Side-chain swaps in a nanobody against a stress responsive alpha-beta barrel domain protein

The target was a stress responsive alpha-beta barrel domain protein from Bacillota.

Target sequence: MIQHIVMFKFKESANGKTKAENLREAKEKMMALKDQIPEIQEMEVHFAAEGAAPTNYDYILVSKFNNMEELAIYQKHPAHVAFGKFVTELREPDGRACMDYVL

Starting nanobody, numbered sequentially: QVQLVESGGGVVQPGRSLRLSCAASGFTDNYFMIGWYRQAPGKQRELVASIVSLFDFNYYADSVKGRFTISRDNSKNTMYLQMNSLKPEDTAVYYCAKEPPRSRGGTPDVWGQGTQVTVSS

Co-folded model of the target and the binder:
Amino acid sequence: MIQHIVMFKFKESANGKTKAENLREAKEKMMALKDQIPEIQEMEVHFAAEGAAPTNYDYILVSKFNNMEELAIYQKHPAHVAFGKFVTELREPDGRACMDYVL
Amino acid sequence: QVQLVESGGGVVQPGRSLRLSCAASGFTDNYFMIGWYRQAPGKQRELVASIVSLFDFNYYADSVKGRFTISRDNSKNTMYLQMNSLKPEDTAVYYCAKEPPRSRGGTPDVWGQGTQVTVSS
Repeated sequence: MIQHIVMFKFKESANGKTKAENLREAKEKMMALKDQIPEIQEMEVHFAAEGAAPTNYDYILVSKFNNMEELAIYQKHPAHVAFGKFVTELREPDGRACMDYVL
Repeated sequence: QVQLVESGGGVVQPGRSLRLSCAASGFTDNYFMIGWYRQAPGKQRELVASIVSLFDFNYYADSVKGRFTISRDNSKNTMYLQMNSLKPEDTAVYYCAKEPPRSRGGTPDVWGQGTQVTVSS
């Protein structure tokens, strides 16, 4: 199993919406990908805890894939590519971190 | 039931253009992927371009980026593929197709019958 972890730091506002509104929309759209992309074995999205340091990331994706090949199928899927373009408008330019590790 | 019918294929010289049409009936306005696939002789069917409605985003395979444009006319329930600067490598049967929610490997559940595009000197 491969654990795929992604974190985002969101802008205070983007596309005429607040950070909180954008976080909710990004979670909704990511959970829609889970319903469409069966290679995703598990997927959770969480927001920063109230009271967390303001310089911390705002959004975390925790997901699992059977292996690196299925992770690659997910990453190049057109719906995932579309999500990447969408979230890039919402996050800080340097506001993405990712880690993949073996479970 | 969704039905898809392609038209607009033909024989053209390299560097010319074609516009394919996909007439659809029974479409729902759900967040599904719909797009164009092609199958060249002796090769597997491949995704060429798709409309990703959830994100208002048009996806293109690298081999066609900058040459092909996918579009949709909701008033006519029709999807188009504008194919410019055609190359012999674009020769294939072109299919309009729709993915259901949650399919393994992104396999479409509804296919048109296909329309032949031949690019030759």

All structures and binding outcomes described here were predicted by computation, and none was measured.

The first candidate was Ser103Asn/Arg104Trp/Gly106Ser, in the nanobody's CDR3 loop. Arg104 had rested on target Pro38 and formed a salt bridge with target Glu70, while Ser103 and Gly106 only grazed the surface. Predicted binding was far weaker, and the starting design remained the baseline. No reliable pose emerged, perhaps because tryptophan could not replace the charge pairing.

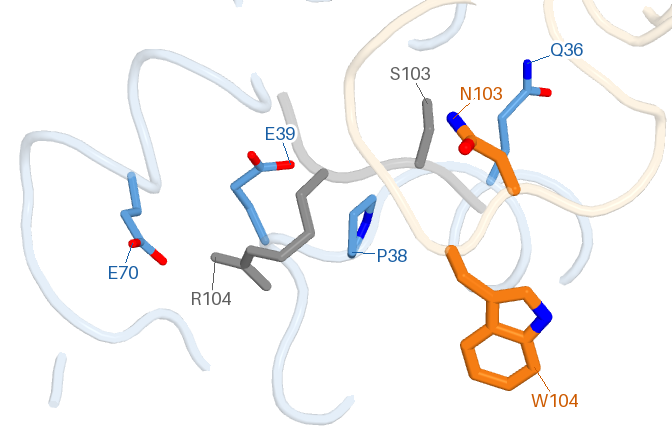
Arg104Trp and Ser103Asn overlaid near target Pro38 and Glu70, with old side chains gray, new ones orange and target residues blue. The close-ups each come from a single predicted structure, whose polar contacts are dashed; the text follows the consensus of the predictions, so the two can differ.

Asn and Leu entered CDR2 with Leu54Asn/Phe57Leu. Leu54 had touched target Ala32 and made a backbone hydrogen bond to target Lys29; Phe57 had lain against target Ala82 and Lys85. The pair was predicted to be helpful and became the baseline. Asn54 made no lasting contact, but Leu57 settled among target Lys29, Ala82, Phe83 and Phe86. Binder Phe55 shifted from target Ala82 and Phe83 toward Ala32, and binder Phe32 gained target Leu33 and Ile37, suggesting a better arrangement of hydrophobic groups.

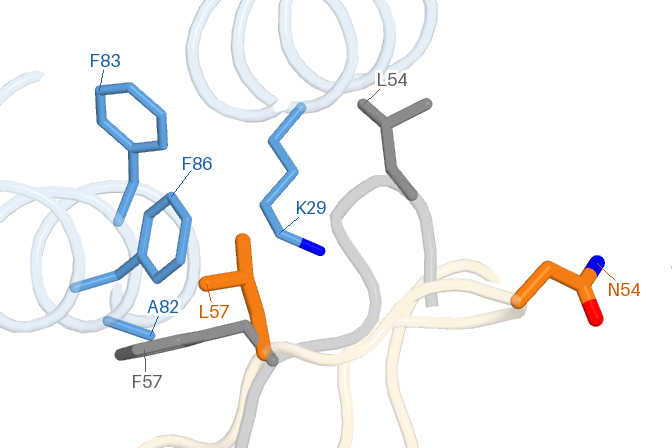
Phe57Leu and Leu54Asn overlaid near target Lys29, Ala82, Phe83 and Phe86.

Ser103Arg/Arg104Ile moved the arginine one place along, from the partner of target Glu70 to a position skimming target Gln36 and Pro38. The calculation strongly disfavored it. The binder could not be placed confidently, so a neighboring charge apparently was no substitute.

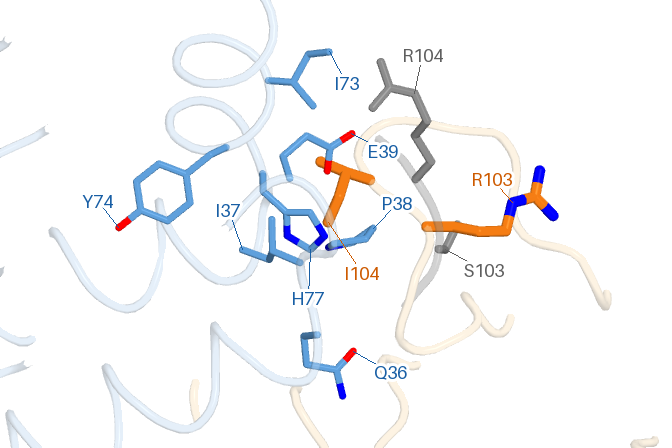
Arg104Ile and Ser103Arg beside target Gln36, Pro38 and Glu39.

Next came Phe32Ile/Ser103Val/Gly105Leu. In CDR1, Phe32 had contacted target Leu33, Gln36, Ile37, His77 and Ala79, while the Gly105 backbone had hydrogen-bonded to target Glu39. The predicted loss was large. Ile32 reached only target Asp35 and Gln36, Val103 stayed peripheral, and Leu105 traded the hydrogen bond for contact with target His77 and Pro78. Losing either the ring or the bond could have been responsible.

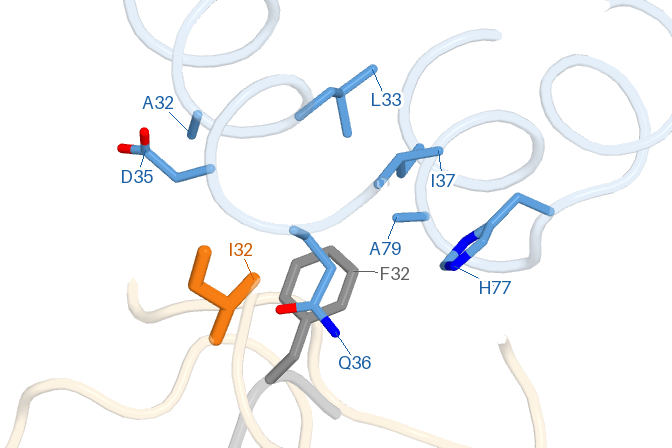
Phe32Ile near target Leu33, Asp35, Gln36 and His77.

Tyr59Trp enlarged a CDR2 ring lying on target Pro78 and Val81. It was predicted to be harmful. Tryptophan touched the same residues, so the contacts did not explain the loss.

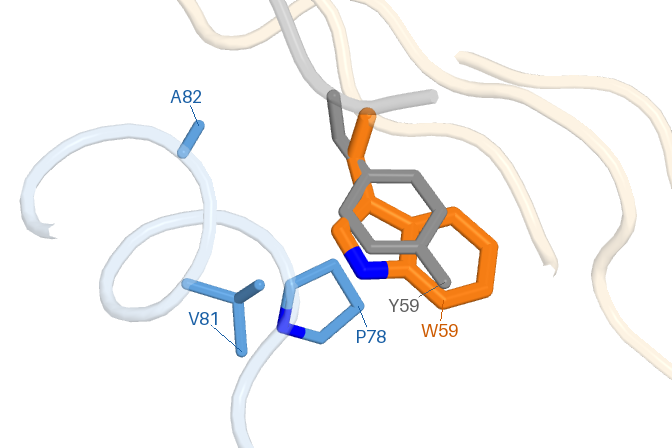
Tyr59Trp against target Pro78, Val81 and Ala82.

Leu57Tyr/Ser103Arg replaced the peripheral serine and the leucine seated among target Lys29, Ala82, Phe83 and Phe86. Predicted binding was weaker. Tyr57 kept only Ala82 and Phe86 of those partners, Arg103 stayed marginal, and binder Asp56 approached the like-charged target Glu25. A hydroxyl may have suited this largely nonpolar patch poorly.

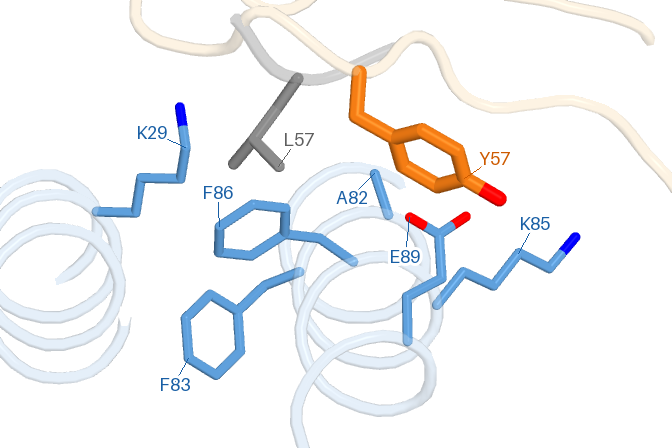
Leu57Tyr near target Lys29, Ala82, Phe83 and Phe86.

Asn54Leu restored the original residue where asparagine had no steady partner. This brought a large predicted loss, with no dependable pose. Leucine had been accommodated alongside Phe57 at the start, so its effect probably depended on the rest of the loop.

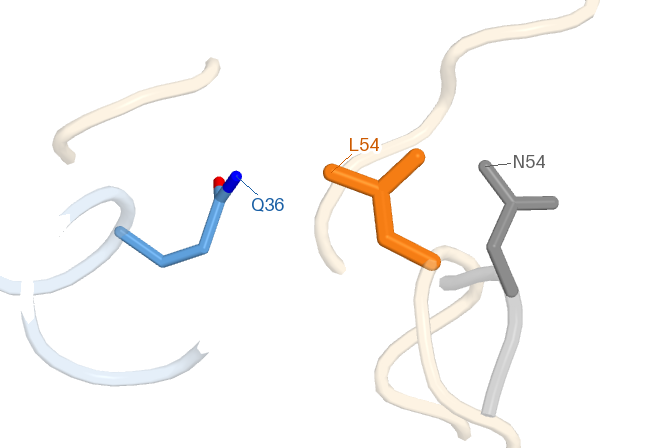
Asn54Leu with target Gln36.

In Phe32Met/Ser103Leu, flexible methionine replaced the ring spanning target Leu33 and Ala79, and leucine replaced the peripheral serine. The candidate was predicted to be very harmful. Its contacts were uncertain, but the result again suggested a need for a broad, flat side chain at binder position 32.

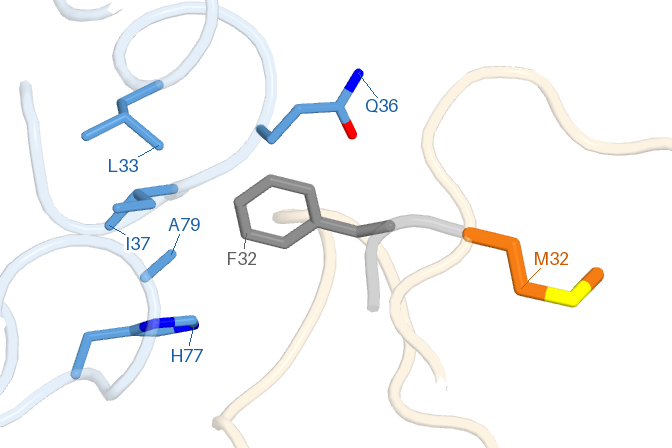
Phe32Met overlaid among target Leu33, Gln36, Ile37, His77 and Ala79.

Arg104Ile/Gly105Pro altered the residues bonded to target Glu70 and Glu39. Predicted binding fell far below the baseline, and no convincing complex formed. Isoleucine has no charge and proline no backbone amide hydrogen, so both links may have been lost.

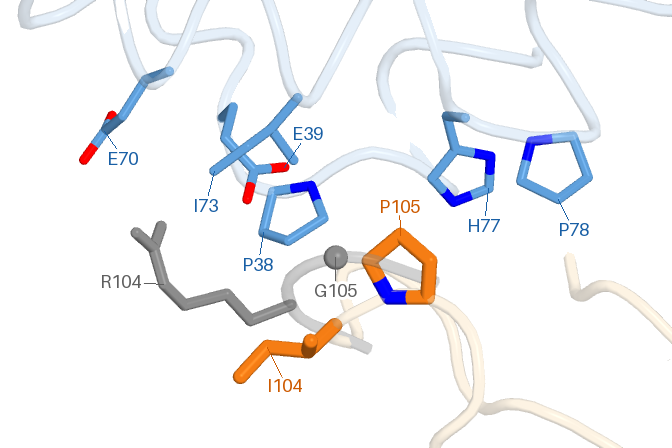
Gly105Pro and Arg104Ile near target Pro38, Glu39 and Glu70.

Val52Leu/Pro101Tyr enlarged a CDR2 residue touching target Ala79 and a CDR3 residue brushing target Gln36. The calculation disfavored the pair. Leu52 kept its partner and Tyr101 pressed against Gln36, but binder Phe32 lost target Leu33 and Ile37, and binder Met33 lost target Ala79. The added bulk seemed to displace CDR1.

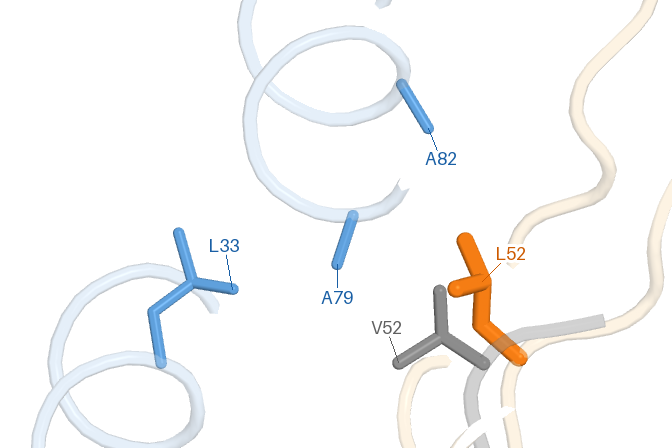
Val52Leu beside target Leu33, Ala79 and Ala82.

Met33Gln changed a CDR1 side chain lying across target His77, Pro78 and Ala79. Alone, it caused a large predicted loss and left the pose unresolved. Glutamine is similar in length, so its polarity was the likely problem against proline and alanine.

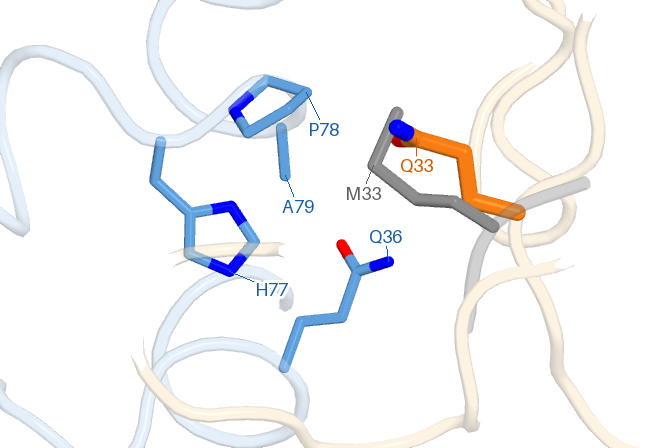
Met33Gln near target His77, Pro78 and Ala79.

Phe32Leu/Ser50Lys/Phe55Arg changed the CDR1 ring, a serine just reaching target Pro78, and the CDR2 ring on target Lys29, Ala32 and Leu33. Predicted binding was much weaker. With no trustworthy pose, lost aromatic packing and new positive charge near target Lys29 were both plausible causes.

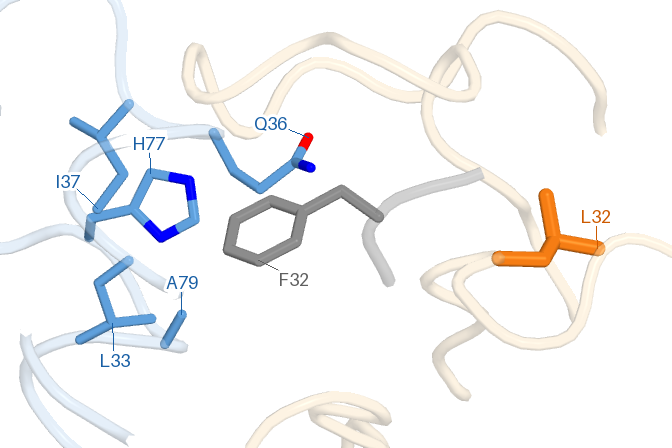
Phe32Leu overlaid near target Leu33, Gln36 and Ala79.

Arg104Ser changed only the arginine that leaned on target Pro38 and paired with target Glu70. It was strongly disfavored by the calculation, which found no settled pose. This swap isolated the importance of Arg104, probably for its reach and charge.

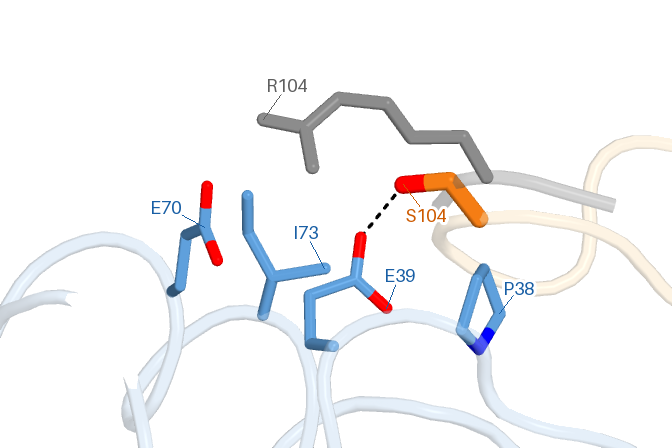
Arg104Ser near target Pro38, Glu39, Glu70 and Ile73.

Val52Met lengthened the side chain facing target Ala79. It gave a predicted gain and was carried into the baseline. Methionine touched the same alanine, so the contacts offered no clear reason.

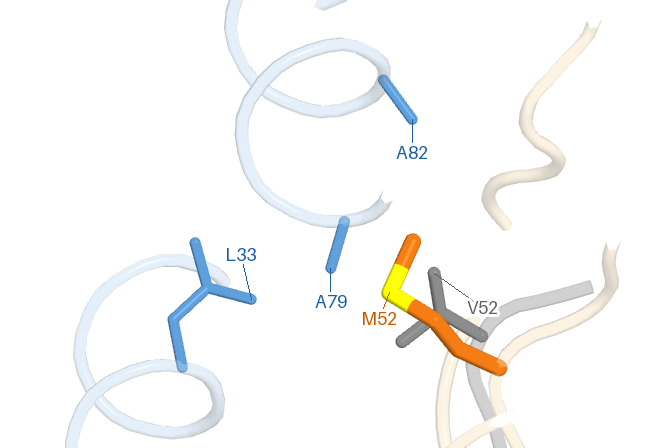
Val52Met beside target Leu33, Ala79 and Ala82.

Met52Val/Leu57Phe/Glu99Ser reversed that swap, replaced the leucine beside target Phe83 and Phe86, and shortened a CDR3 glutamate hydrogen-bonded to target His77. Predicted binding was stronger, making this the baseline. Val52 and Phe57 kept their predecessors' partners, while Ser99 had none. The binder's Gly106 backbone now bonded to target His77, and its Asp56 paired with target Lys29, though near target Glu25; Arg104 lost some packing. The new polar links or ring-to-ring contact may have helped, but no swap could be credited alone.

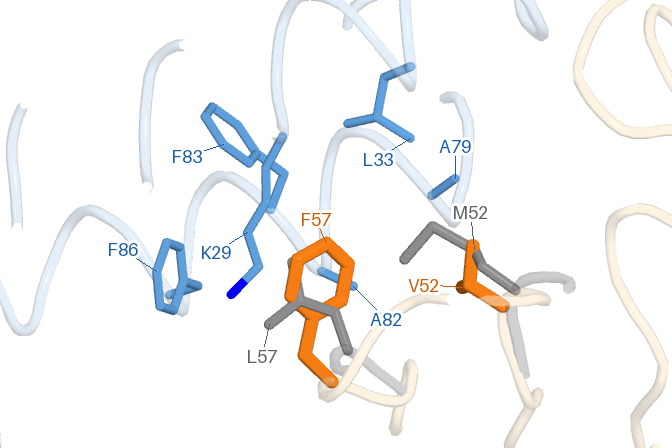
Leu57Phe and Met52Val near target Lys29, Ala79, Phe83 and Phe86.

Phe55Leu/Gly105Lys/Gly106Ile replaced the ring on target Lys29, Ala32 and Leu33, along with the glycines bonded to target Glu39 and His77. It was predicted to be very harmful, and its placement was uncertain. The new side chains may have distorted the glycine turn, though the missing ring could also have mattered.

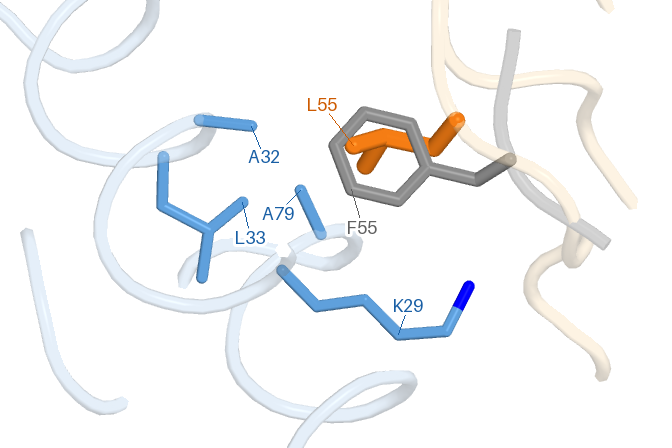
Phe55Leu against target Lys29, Ala32 and Leu33.

Phe57His/Arg102Lys/Gly105Asp altered the ring beside target Phe83, the glycine bonded to target Glu39, and an arginine that hydrogen-bonded to the target backbone at Asp35 and Gln36. A large predicted loss followed, without a reliable pose. Possible causes included histidine's polarity, lysine's more limited hydrogen bonding, and repulsion between the new aspartate and target Glu39.

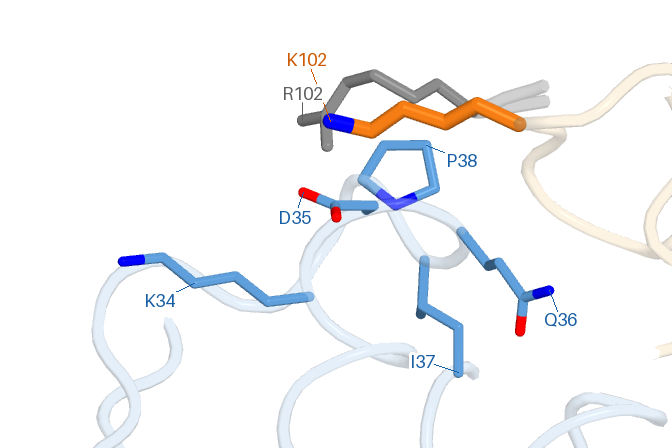
Arg102Lys along target Lys34 to Pro38.

Tyr59Phe/Arg102Leu removed the hydroxyl from the ring on target Pro78 and Val81 and replaced that same arginine. Predicted binding was far weaker. Phe59 kept its contacts, and Leu102 retained packing and the backbone bond to target Gln36, but not the hydrogen bond to target Asp35. That bond was the likelier cause, although neither swap was tested alone.

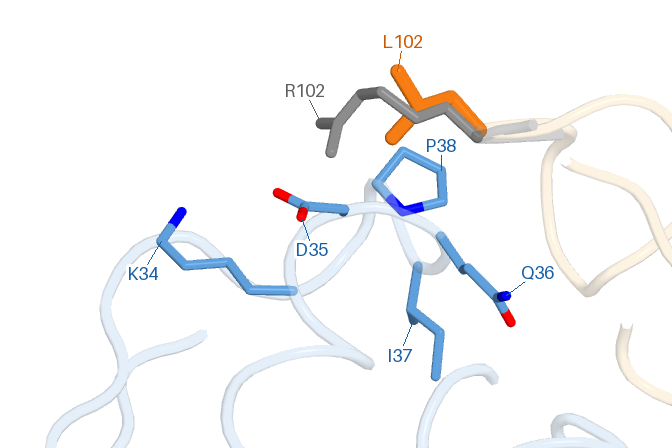
Arg102Leu beside target Asp35, Gln36 and Pro38.

Met33Glu/Arg104Ile replaced the methionine on target Pro78 and the arginine paired with target Glu70. The calculation strongly disfavored it and gave no clear pose. A charge on a nonpolar surface probably compounded the missing salt bridge.

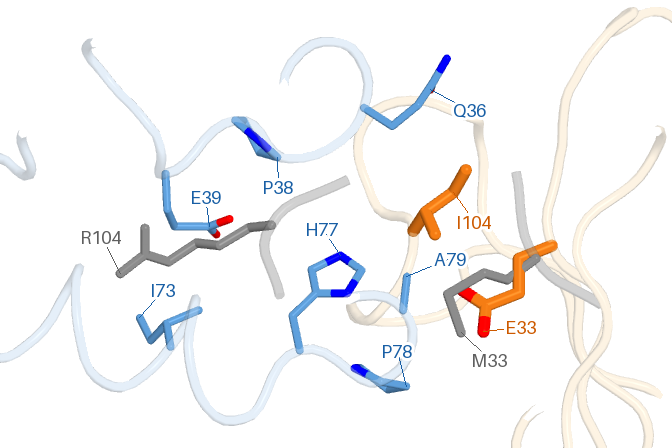
Arg104Ile and Met33Glu overlaid near target Pro38, Glu39 and Pro78.

The best design overall was the baseline produced by Met52Val/Leu57Phe/Glu99Ser. Because positions 52 and 57 had reverted, it differed from the start only by Leu54Asn/Glu99Ser, yet its predicted binding was far stronger and its interface was confidently modelled.

Final nanobody: QVQLVESGGGVVQPGRSLRLSCAASGFTDNYFMIGWYRQAPGKQRELVASIVSNFDFNYYADSVKGRFTISRDNSKNTMYLQMNSLKPEDTAVYYCAKSPPRSRGGTPDVWGQGTQVTVSS

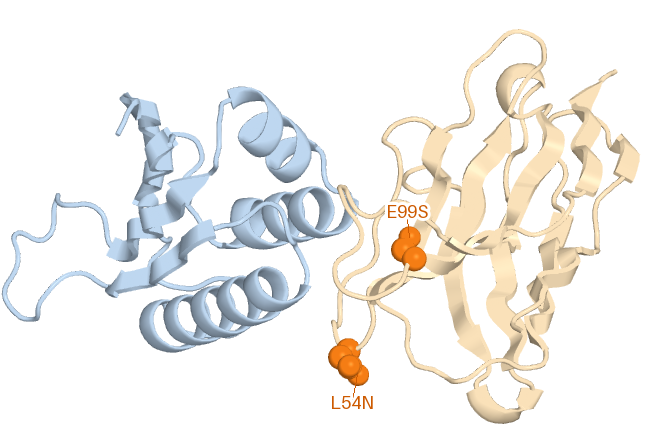
The final complex, with the target pale blue, the binder pale orange, and Leu54Asn and Glu99Ser as orange spheres.

The predictions favored a binder that covered the target's helices with hydrophobic side chains: Phe32 between target Leu33 and Ala79, Met33 and Tyr59 on target Pro78, and Phe55 on target Ala32 and Leu33. Phenylalanine or leucine suited binder position 57, beside target Phe83 and Phe86, and valine or methionine suited position 52. In CDR3 they favored polar links, from Arg102 to the backbone of target Asp35, from Arg104 to target Glu70, and from the Gly105 and Gly106 backbones to target Glu39 and His77. Asparagine was preferred to leucine at binder position 54, at least alongside Leu57, despite lacking a steady contact.

Single swaps argued against removing Arg104, making binder position 33 polar or putting tryptophan at 59. Combined swaps argued, less directly, against replacing Phe32, Phe55, Arg102 or either of those glycines.